# Packing and Pairing on a Mixed Strand Surface: A Minibinder Against a PhnB-like Domain

## The chemical problem of the site

The target is a bacterial PhnB-like domain-containing protein. The patch of interest mixes several kinds of chemistry in a small area. The strand residues Q30 to R36 include the greasy side chains of V31, M33, L34 and M35, but the acid D32 and the base R36 sit among them. Just beyond lie K38 and E39, of opposite charge, then S40 and P41 in a loop. S61, H63 and T68 add polar groups. A binder must therefore cover oily surface, answer charges of both signs and satisfy exposed backbone polar groups, all at once.

Target sequence: MTTPYVQPYLFFGGRCEEALEFYRTTLGAQVDMLMRHKESPESPPPGMLAPGFENKIMHASFHIGATTLMASDGCGEDSHFDGFSLSLTVPTEAEADRTFAALAEGGQVRMPLTKTFWSSRFGMLTDRFGISWMITVQE

The starting minibinder has 86 residues and meets this patch with helix 2, helix 3 and the loop between them.

Starting sequence: SNETAAQVRARMEGLFEKALEIIDRLAESDEARAEYKRIIRRAREQFRRTDRPKEIFQEFVDFLIAFLAGRVGEGAAEEFKRFIAQ

The predicted pose of the binder on its target:
């Protein structure tokens, strides 16, 4: 390792596989590694894993373009996203329009995608998994 | 490293084969052997699908070392590390 770096780690509380598939279809996310609890190098302490979580995601890594993110289900259905947004920059207005609409399905629009003084498209939404997104066009 | 993507893929295939060989010899039971090999083969298929083998190579090597240490034993992990060092 040559330089420190930071990567998001998202806890989906049982919906990680569903979320990754959603991001695959909406954002072109590519899963690099996916490991279920039953596939873990180490067994979790007895009682830590909620019933039915043996097949849930213990760890996954994925990327959207050049950015690597990580995700998992944790040990139970406890999932809550608050206090951050993921900012996605795309190259064209058409791509922004398409991506914003797709991500917003089942979620909530916070600010409609529109022109601002810094971008030809900017908008904010919370997706169906509770993640807050900002969408913007590069330039 | 100055390795090409093809060279990285070939090296990773050799590492998966070595991990499977160690599991064949050192797994504690027939059931454990079958389970561990299934897990390693699934990881191999995940690596085969990547469009960025150089970038994720170390993540998979780290997984193999941890898996052997935790599921098979420290001796298995040490044998694997010696193989990597060649």
């Amino acid at each position: 390792m040559t330089t420190p770096y930071v990567q998001p780690y998202l806890f989906f509380g049982g919906r990680c596989e569903e979320a990754l598939e959603f991001y695959r279809t909406t954002l072109g996310a590519q899963v690099d590694m996916l490991m279920r609890h039953k596939e873990s190098p180490e067994s979790p302490p007895p009682g830590m894993l909620a019933p039915g979580f043996e097949n849930k995601i213990m760890h996954a890594s994925f990327h959207i373009g050049a950015t690597t993110l990580m995700a998992s289900d944790g040990c139970g259905e406890d999932s809550h996203f608050d206090g951050f947004s993921l900012s996605l920059t795309v190259p064209t207005e058409a791509e922004a329009d398409r991506t914003f609409a797709a991500l917003a399905e089942g979620g909530q629009v916070r600010m409609p995608l529109t022109k601002t003084f810094w971008s030809s498209r900017f908008g904010m939404l919370t997706d169906r998994f509770g993640i807050s997104w900002m969408i913007t066009v590069q330039e | 490293s100055n390795e090409t993507a093809a060279q990285v893929r070939a090296r990773m295939e050799g590492l998966f084969e070595k991990a499977l060989e160690i599991i064949d010899r050192l797994a504690e039971s027939d059931e454990a052997r079958a389970e561990y090999k299934r897990i390693i083969r699934r990881a191999r298929e995940q690596f085969r699908r990547t469009d960025r083998p150089k970038e994720i190579f170390q993540e998979f090597v780290d997984f193999l070392i941890a898996f052997l240490a935790g599921r098979v034993g420290e001796g298995a992990a040490e044998e694997f590390k010696r193989f990597i060092a060649q």

On helix 2, the binder's I39 and R42 met the target's E39, R42 through a salt bridge, and Q46 reached L34. In the loop, R52 paired with D32 and hydrogen-bonded to H63 and T68. On helix 3, I56, E59, F60, F63, A66 and R71 ran from D32 and M33 across to P41 and K38.

All structures and binding outcomes in these notes were computed, not measured, so whether any of these designs really binds is unknown. Each variant was compared with the parent sequence, the best design up to that point, and replaced it only if it ranked better.

## Helix 2 and the far end of helix 3

The first variant carried Q46D. In the parent, Q46 sat on helix 2, packed against the target's L34 and hydrogen-bonded to that residue's backbone. The mutation underperformed in silico, and the parent stayed. D46 kept the hydrogen bond but lost the packing, probably because aspartate is shorter and charged, a poor cover for leucine.

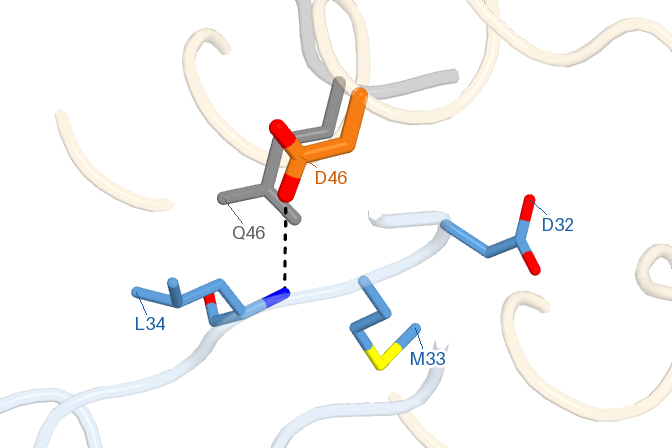
Q46D near the target's D32, M33 and L34, with the old side chain in gray, the new one in orange and the target's residues in blue. The close-ups each come from a single predicted structure, whose polar contacts are dashed; a bond that most other predictions lack is treated as absent in the text.

Next came R71N, late in helix 3. R71 hydrogen-bonded to the backbone of the target's K38 and S40 and lay against P41. The calculation disfavored this variant by a large margin, and it was dropped. No trustworthy placement was predicted, so there are no new contacts to read. The likely reason is that asparagine is too short to replace arginine's reach.

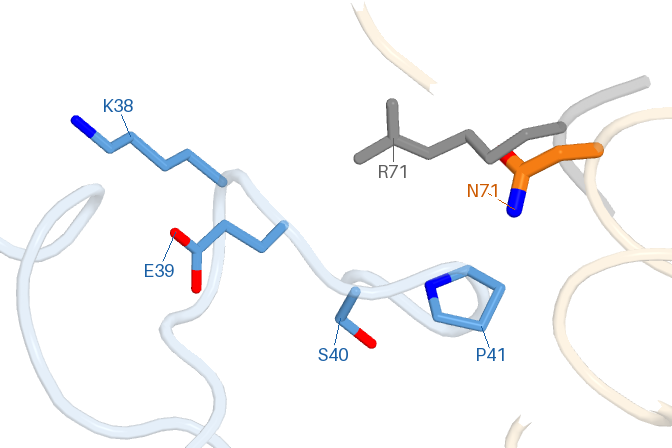
R71N near the target's K38, E39, S40 and P41.

The third variant combined E35V/R42Y/E59L. E35 on helix 2 made only marginal contact with the target's K38. R42, one helix turn or so short of Q46, packed against E39 and formed a salt bridge with it. E59 on helix 3 packed on M33 and hydrogen-bonded to S61. Together the mutations ranked worse than the parent sequence, which was retained. V35 had no lasting contact; Y42 gained a hydrogen bond to the backbone of L34 and packed on M35 and E39; L59 kept only M33. R71 also lost its bond to the backbone of K38. Lost charge pairing with E39 may have contributed, but the three changes cannot be separated here.

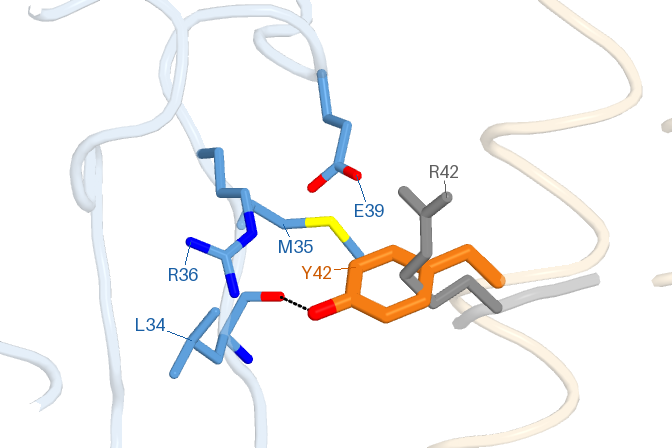
R42Y near the target's L34, M35, R36 and E39.

## The loop and the start of helix 3

F60N changed an aromatic residue near the start of helix 3 that packed on the target's D32 and M33. The variant was expected to reduce affinity, and F60 was kept. N60 made only slight contact with M33, although the binder's Q46 now packed there too. A small polar side chain probably covers methionine poorly.

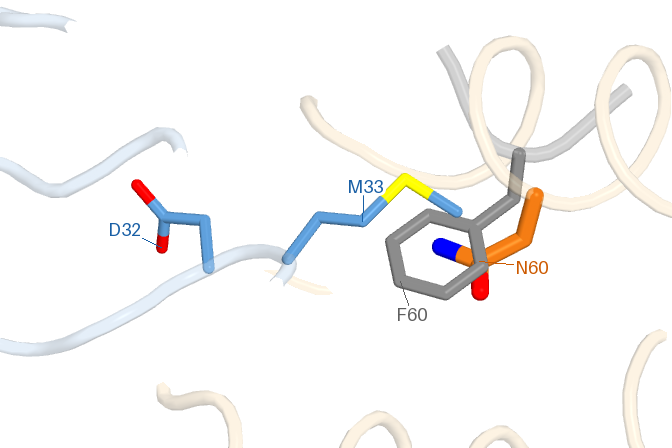
F60N near the target's D32 and M33.

D51E lengthened an acidic side chain in the loop. D51 had only light contact with the target's Q30 and H63. The calculation put the variant level with the parent, which was not replaced. E51 did form a hydrogen bond to Q30, so the longer acid gained a contact without a predicted benefit; the contacts do not say why.

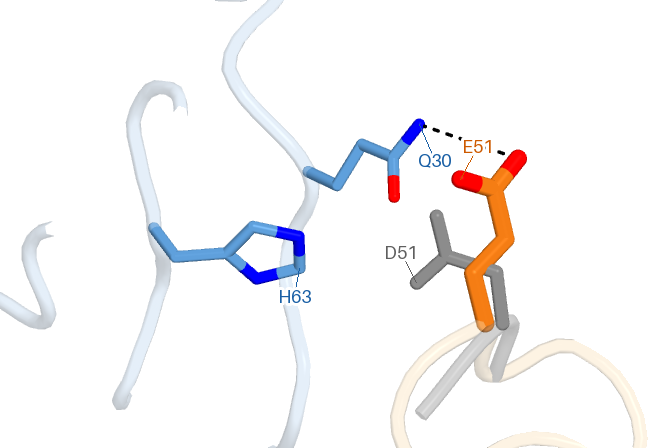
D51E near the target's Q30 and H63.

Position 46 was then tested with the opposite charge, as Q46R. The parent's Q46 still offered packing on the target's L34 and a hydrogen bond to its backbone. This variant also ranked worse, and glutamine remained. R46 packed on D32, M33 and L34 but made no hydrogen bond to the backbone. Set beside Q46D, which kept the bond and lost the packing, this suggests that the site rewards a side chain able to do both.

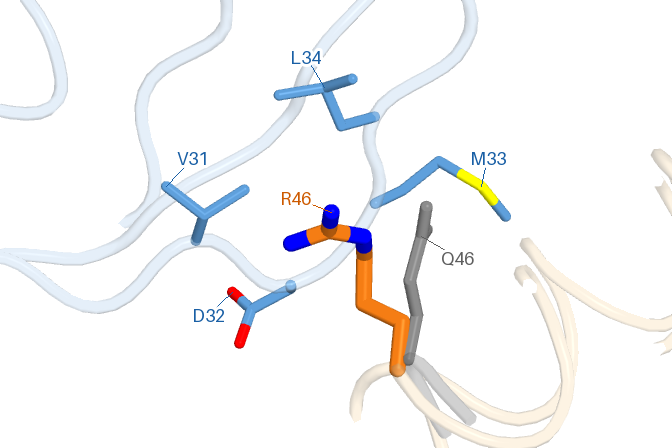
Q46R near the target's V31, D32, M33 and L34.

F60Y returned to the aromatic position on helix 3, where F60 packed on the target's D32 and M33. The mutation outperformed the parent in silico and was carried forward. Y60 still packed on M33 and added a hydrogen bond to the backbone of D32, while Q46 also came to pack on M33. The tyrosine probably helped by keeping an aromatic ring while adding a polar hydroxyl.

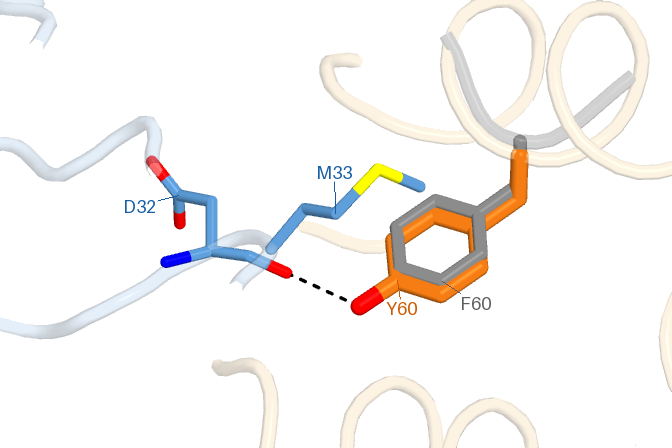
F60Y near the target's D32 and M33.

With Y60 in the parent sequence, E59L was tested alone. E59 packed on the target's M33 and hydrogen-bonded to S61. The variant was disfavored by the calculation, and E59 stayed. L59 still packed on M33 but had no bond to S61, which leucine cannot form through its side chain. That loss is the likely cause, and it makes E59L a plausible contributor to the poor showing of the earlier triple variant.

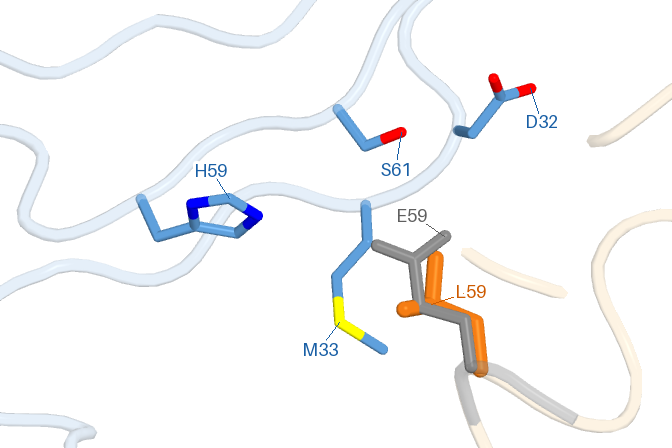
E59L near the target's D32, M33, H59 and S61.

## The middle of helix 2 and the charged anchors

A43F placed a large aromatic residue on helix 2, between R42 and Q46. A43 had no lasting contact with the target. The variant ranked better and became the new parent. F43 packed on M33, L34, M35 and E39, so the probable gain was greasy surface covered by a ring where a methyl group had fallen short.

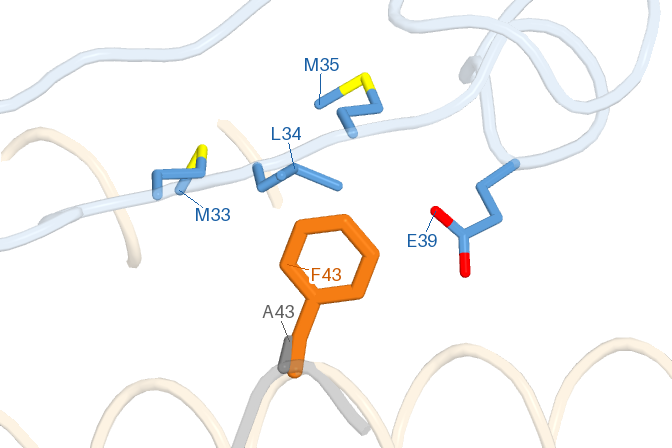
A43F near the target's M33, L34, M35 and E39.

The next variant joined I39E/R52D/Y60M. I39 on helix 2 packed on the target's E39. The loop's R52 formed a salt bridge with D32, hydrogen-bonded to H63 and T68, and packed on H63. Y60 packed on M33 and bonded to the backbone of D32. This combination fell far behind the parent sequence and was discarded. The model gave no reliable placement, so no contacts can be assigned. Two of the changes put an acid opposite a target acid, E39 or D32, and repulsion is a reasonable suspicion, but the blame cannot be divided.

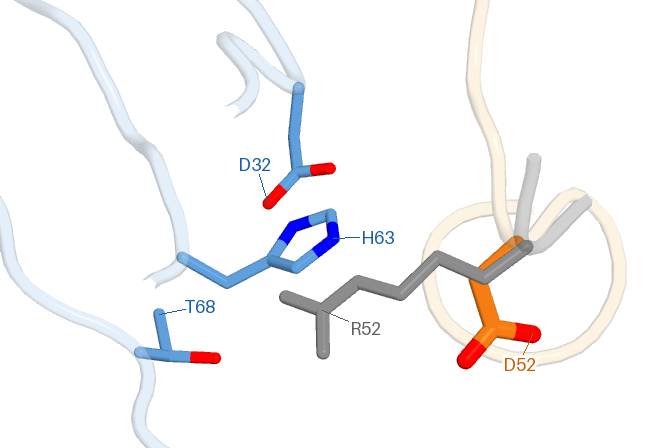
R52D near the target's D32, H63 and T68, with the variant laid onto the earlier design's pose.

Q46R/E59R/R71K followed. Q46 now packed on the target's M33 and L34 and bonded to the backbone of L34; E59 packed on M33 and bonded to S61; R71 bonded to the backbone of K38 and S40 and packed on P41. The set was expected to reduce affinity, and the parent was kept. R46 shifted to V31 and D32, R59 held only S61, and K71 held only the backbone of S40. Nearby, the binder's T50 gained a bond to D32, D51 one to H63 and R52 one to the backbone of G65, but R52 lost its salt bridge with D32 and its bond to H63, and R42 no longer packed on E39. The extra positive charge may have disturbed the existing pairings, though no single mutation can be held responsible.

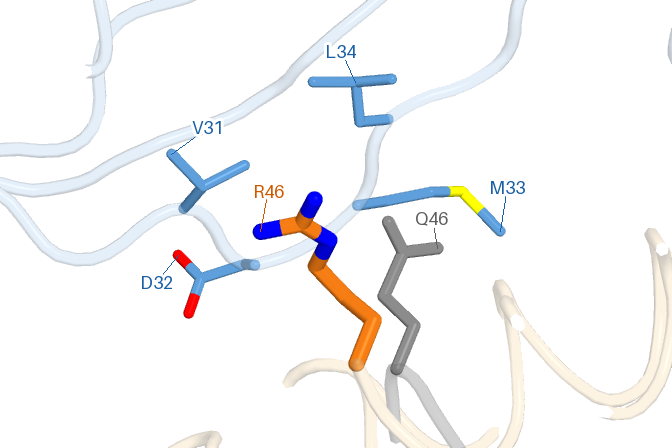
Q46R near the target's V31, D32, M33 and L34.

## The loop and the P41 side revisited

T50V/D51S/I56M altered the loop and the first part of helix 3. T50 had only a passing contact with the target's D32, D51 hydrogen-bonded to Q30, and I56 packed on D32. The variant was favored by the calculation and became the parent sequence. V50 and M56 both packed on D32, and S51 kept the bond to Q30. There were costs: E59 lost its bond to S61, F63 no longer packed on M33, and R42 came near R36, a like charge. The contacts do not clearly explain the gain, nor show which mutation supplied it.

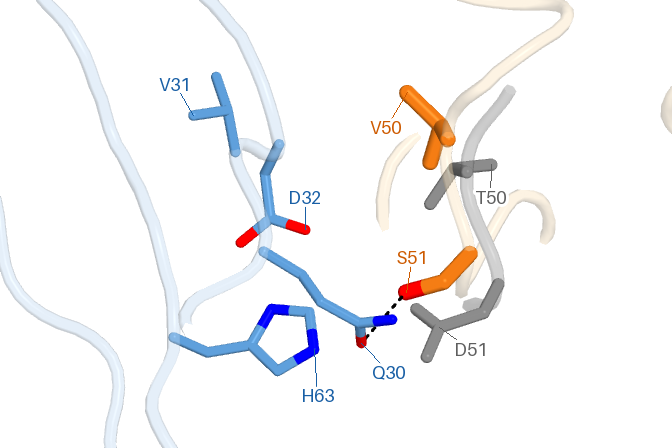
T50V and D51S near the target's Q30, V31, D32 and H63.

Q46E/A66R/R71Q was tried on this new parent. Q46 packed on the target's M33 and L34 and bonded to the backbone of L34, A66 on helix 3 packed on P41, and R71 bonded to the backbone of K38 and S40. The variant ranked worse and was not adopted. E46 preserved all of glutamine's listed contacts. R66 made only slight contact with P41, and Q71 packed on P41 without the backbone bonds. The binder's S51 gained a bond to H63, while F63 traded P41 for M33. Losing R71's bonds is a likely factor, in keeping with R71N, but the three changes came together.

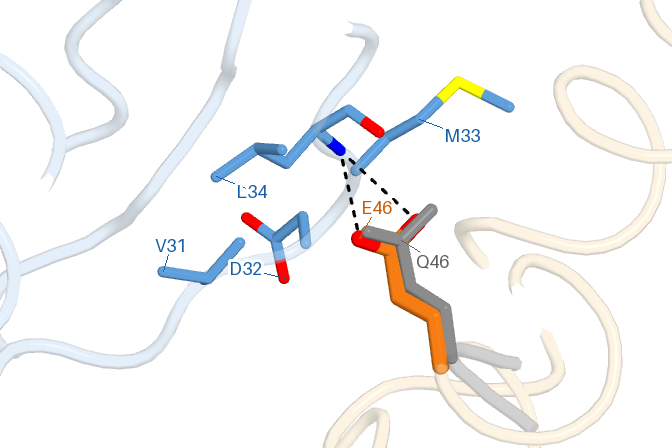
Q46E near the target's V31, D32, M33 and L34.

F63Y added a hydroxyl to a helix 3 phenylalanine that packed on the target's M35 and P41. The result was a tie, and F63 stayed. Y63 kept both contacts and gained a hydrogen bond to the backbone of E39, while V50 stopped packing on D32. The gain and the loss may have offset each other, but that is only a guess.

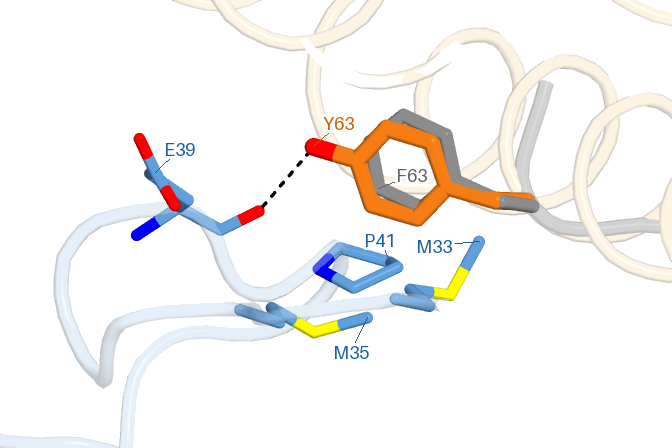
F63Y near the target's M33, M35, E39 and P41.

F43L asked whether any greasy side chain would serve on helix 2. F43 packed on the target's M33, M35 and E39. Leucine underperformed, and phenylalanine was kept. L43 made only slight contact with M35, even though F63 regained M33 and R42 moved out of R36's vicinity. The smaller side chain, with no aromatic ring, probably covers too little here.

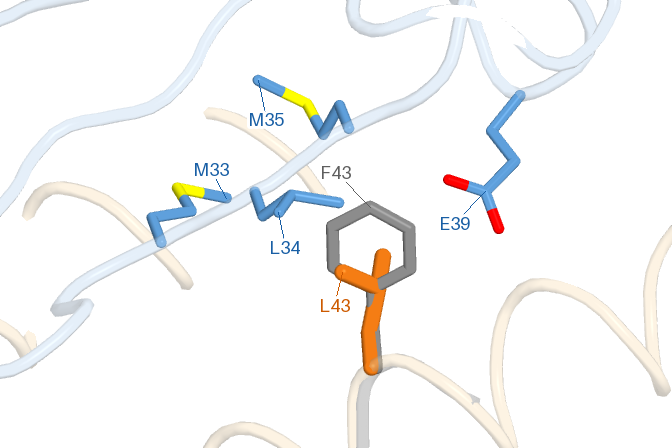
F43L near the target's M33, L34, M35 and E39.

A66E put an acid on helix 3 where A66 packed on the target's P41. The calculation saw no real difference, and alanine remained. E66 also packed on P41, so the principal contact was unchanged, which fits the level result.

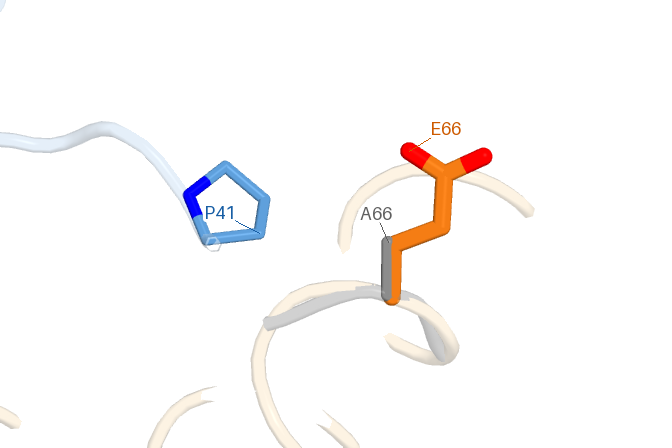
A66E near the target's P41.

S51D restored the original loop residue within the current parent, where S51 hydrogen-bonded to the target's Q30. It scored neither ahead nor behind, and serine was kept. D51 packed on Q30 and bonded to H63 but came close to D32, a like charge; these effects may have balanced. The tie also suggests that D51S added little to the earlier triple variant, leaving T50V, I56M or the pair as likelier sources of its gain.

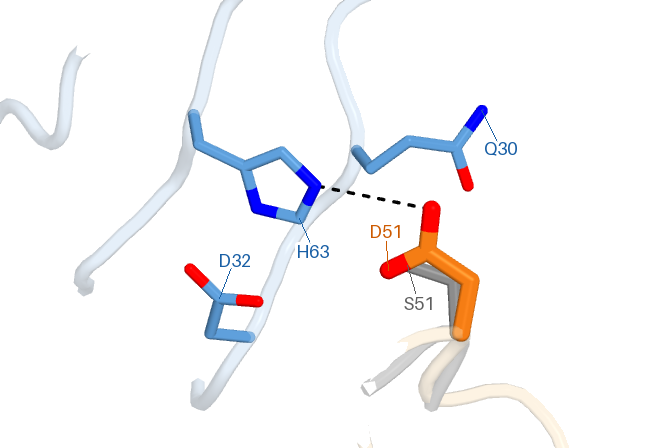
S51D near the target's Q30, D32 and H63.

Y60F removed the hydroxyl from a tyrosine that packed on the target's M33 and bonded to the backbone of D32. The variant ranked worse, and Y60 stayed. F60 kept M33 but lost the bond, and Q46 no longer packed on M33. This is the mirror image of F60Y, and it supports the same inference: the ring alone is not enough.

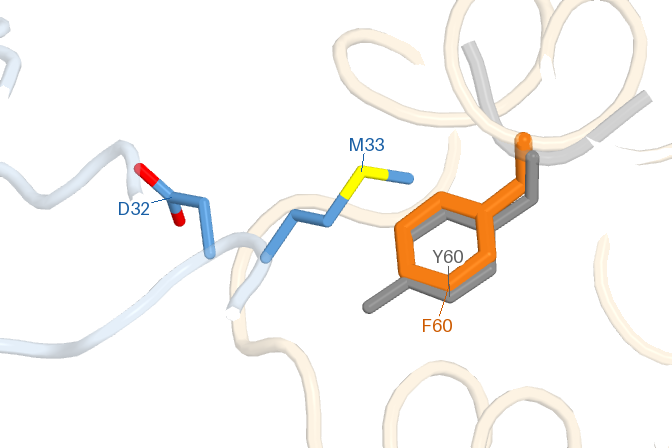
Y60F near the target's D32 and M33.

The best design overall was therefore the parent sequence carrying A43F/T50V/D51S/I56M/F60Y, which ranked far better in silico than the starting design.

Final sequence: SNETAAQVRARMEGLFEKALEIIDRLAESDEARAEYKRIIRRFREQFRRVSRPKEMFQEYVDFLIAFLAGRVGEGAAEEFKRFIAQ

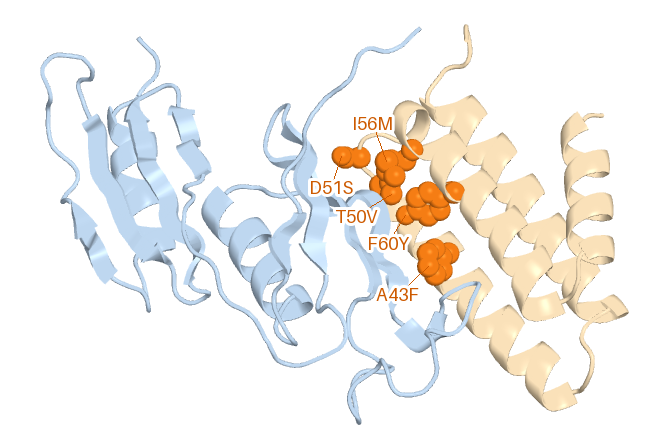
The whole final complex, with the target in pale blue, the binder in pale orange and the side chains that differ from the start as orange spheres.

## What this target wants from a binder

The predictions favor aromatic cover over the target's M33 and M35. At position 43 on helix 2, phenylalanine was preferred to both alanine and leucine. At position 60 on helix 3, tyrosine was preferred to phenylalanine in two different parents, and asparagine ranked below phenylalanine; the best choice there pairs a ring with a hydrogen bond to the backbone of D32.

Position 46 calls for a neutral polar side chain that both packs and reaches the backbone of L34. Aspartate and arginine each ranked worse alone; glutamate was tried only in company, so its own effect is unknown. Position 71 favors arginine, which bonds to the backbone of K38 and S40. Asparagine alone was far worse, while lysine and glutamine appeared only in losing combinations.

Charge should be matched with care. R42 opposite E39 and R52 opposite D32 look worth keeping, as does the greasy I39, though each was changed only alongside other residues. Glutamate at 59 was preferred to leucine, perhaps for its bond to S61, yet the final design lacks that bond, so the reason remains uncertain.

Other positions are more forgiving. Position 51 accepted aspartate, glutamate or serine, position 63 phenylalanine or tyrosine, and position 66 alanine or glutamate, with little predicted change. V50 and M56 are favored as part of a set, without proof of what each contributes. The main things to avoid are short polar residues where a ring or a long arginine is needed, and acids facing D32 or E39 in place of the binder's established contacts, a caution that rests on one combined variant.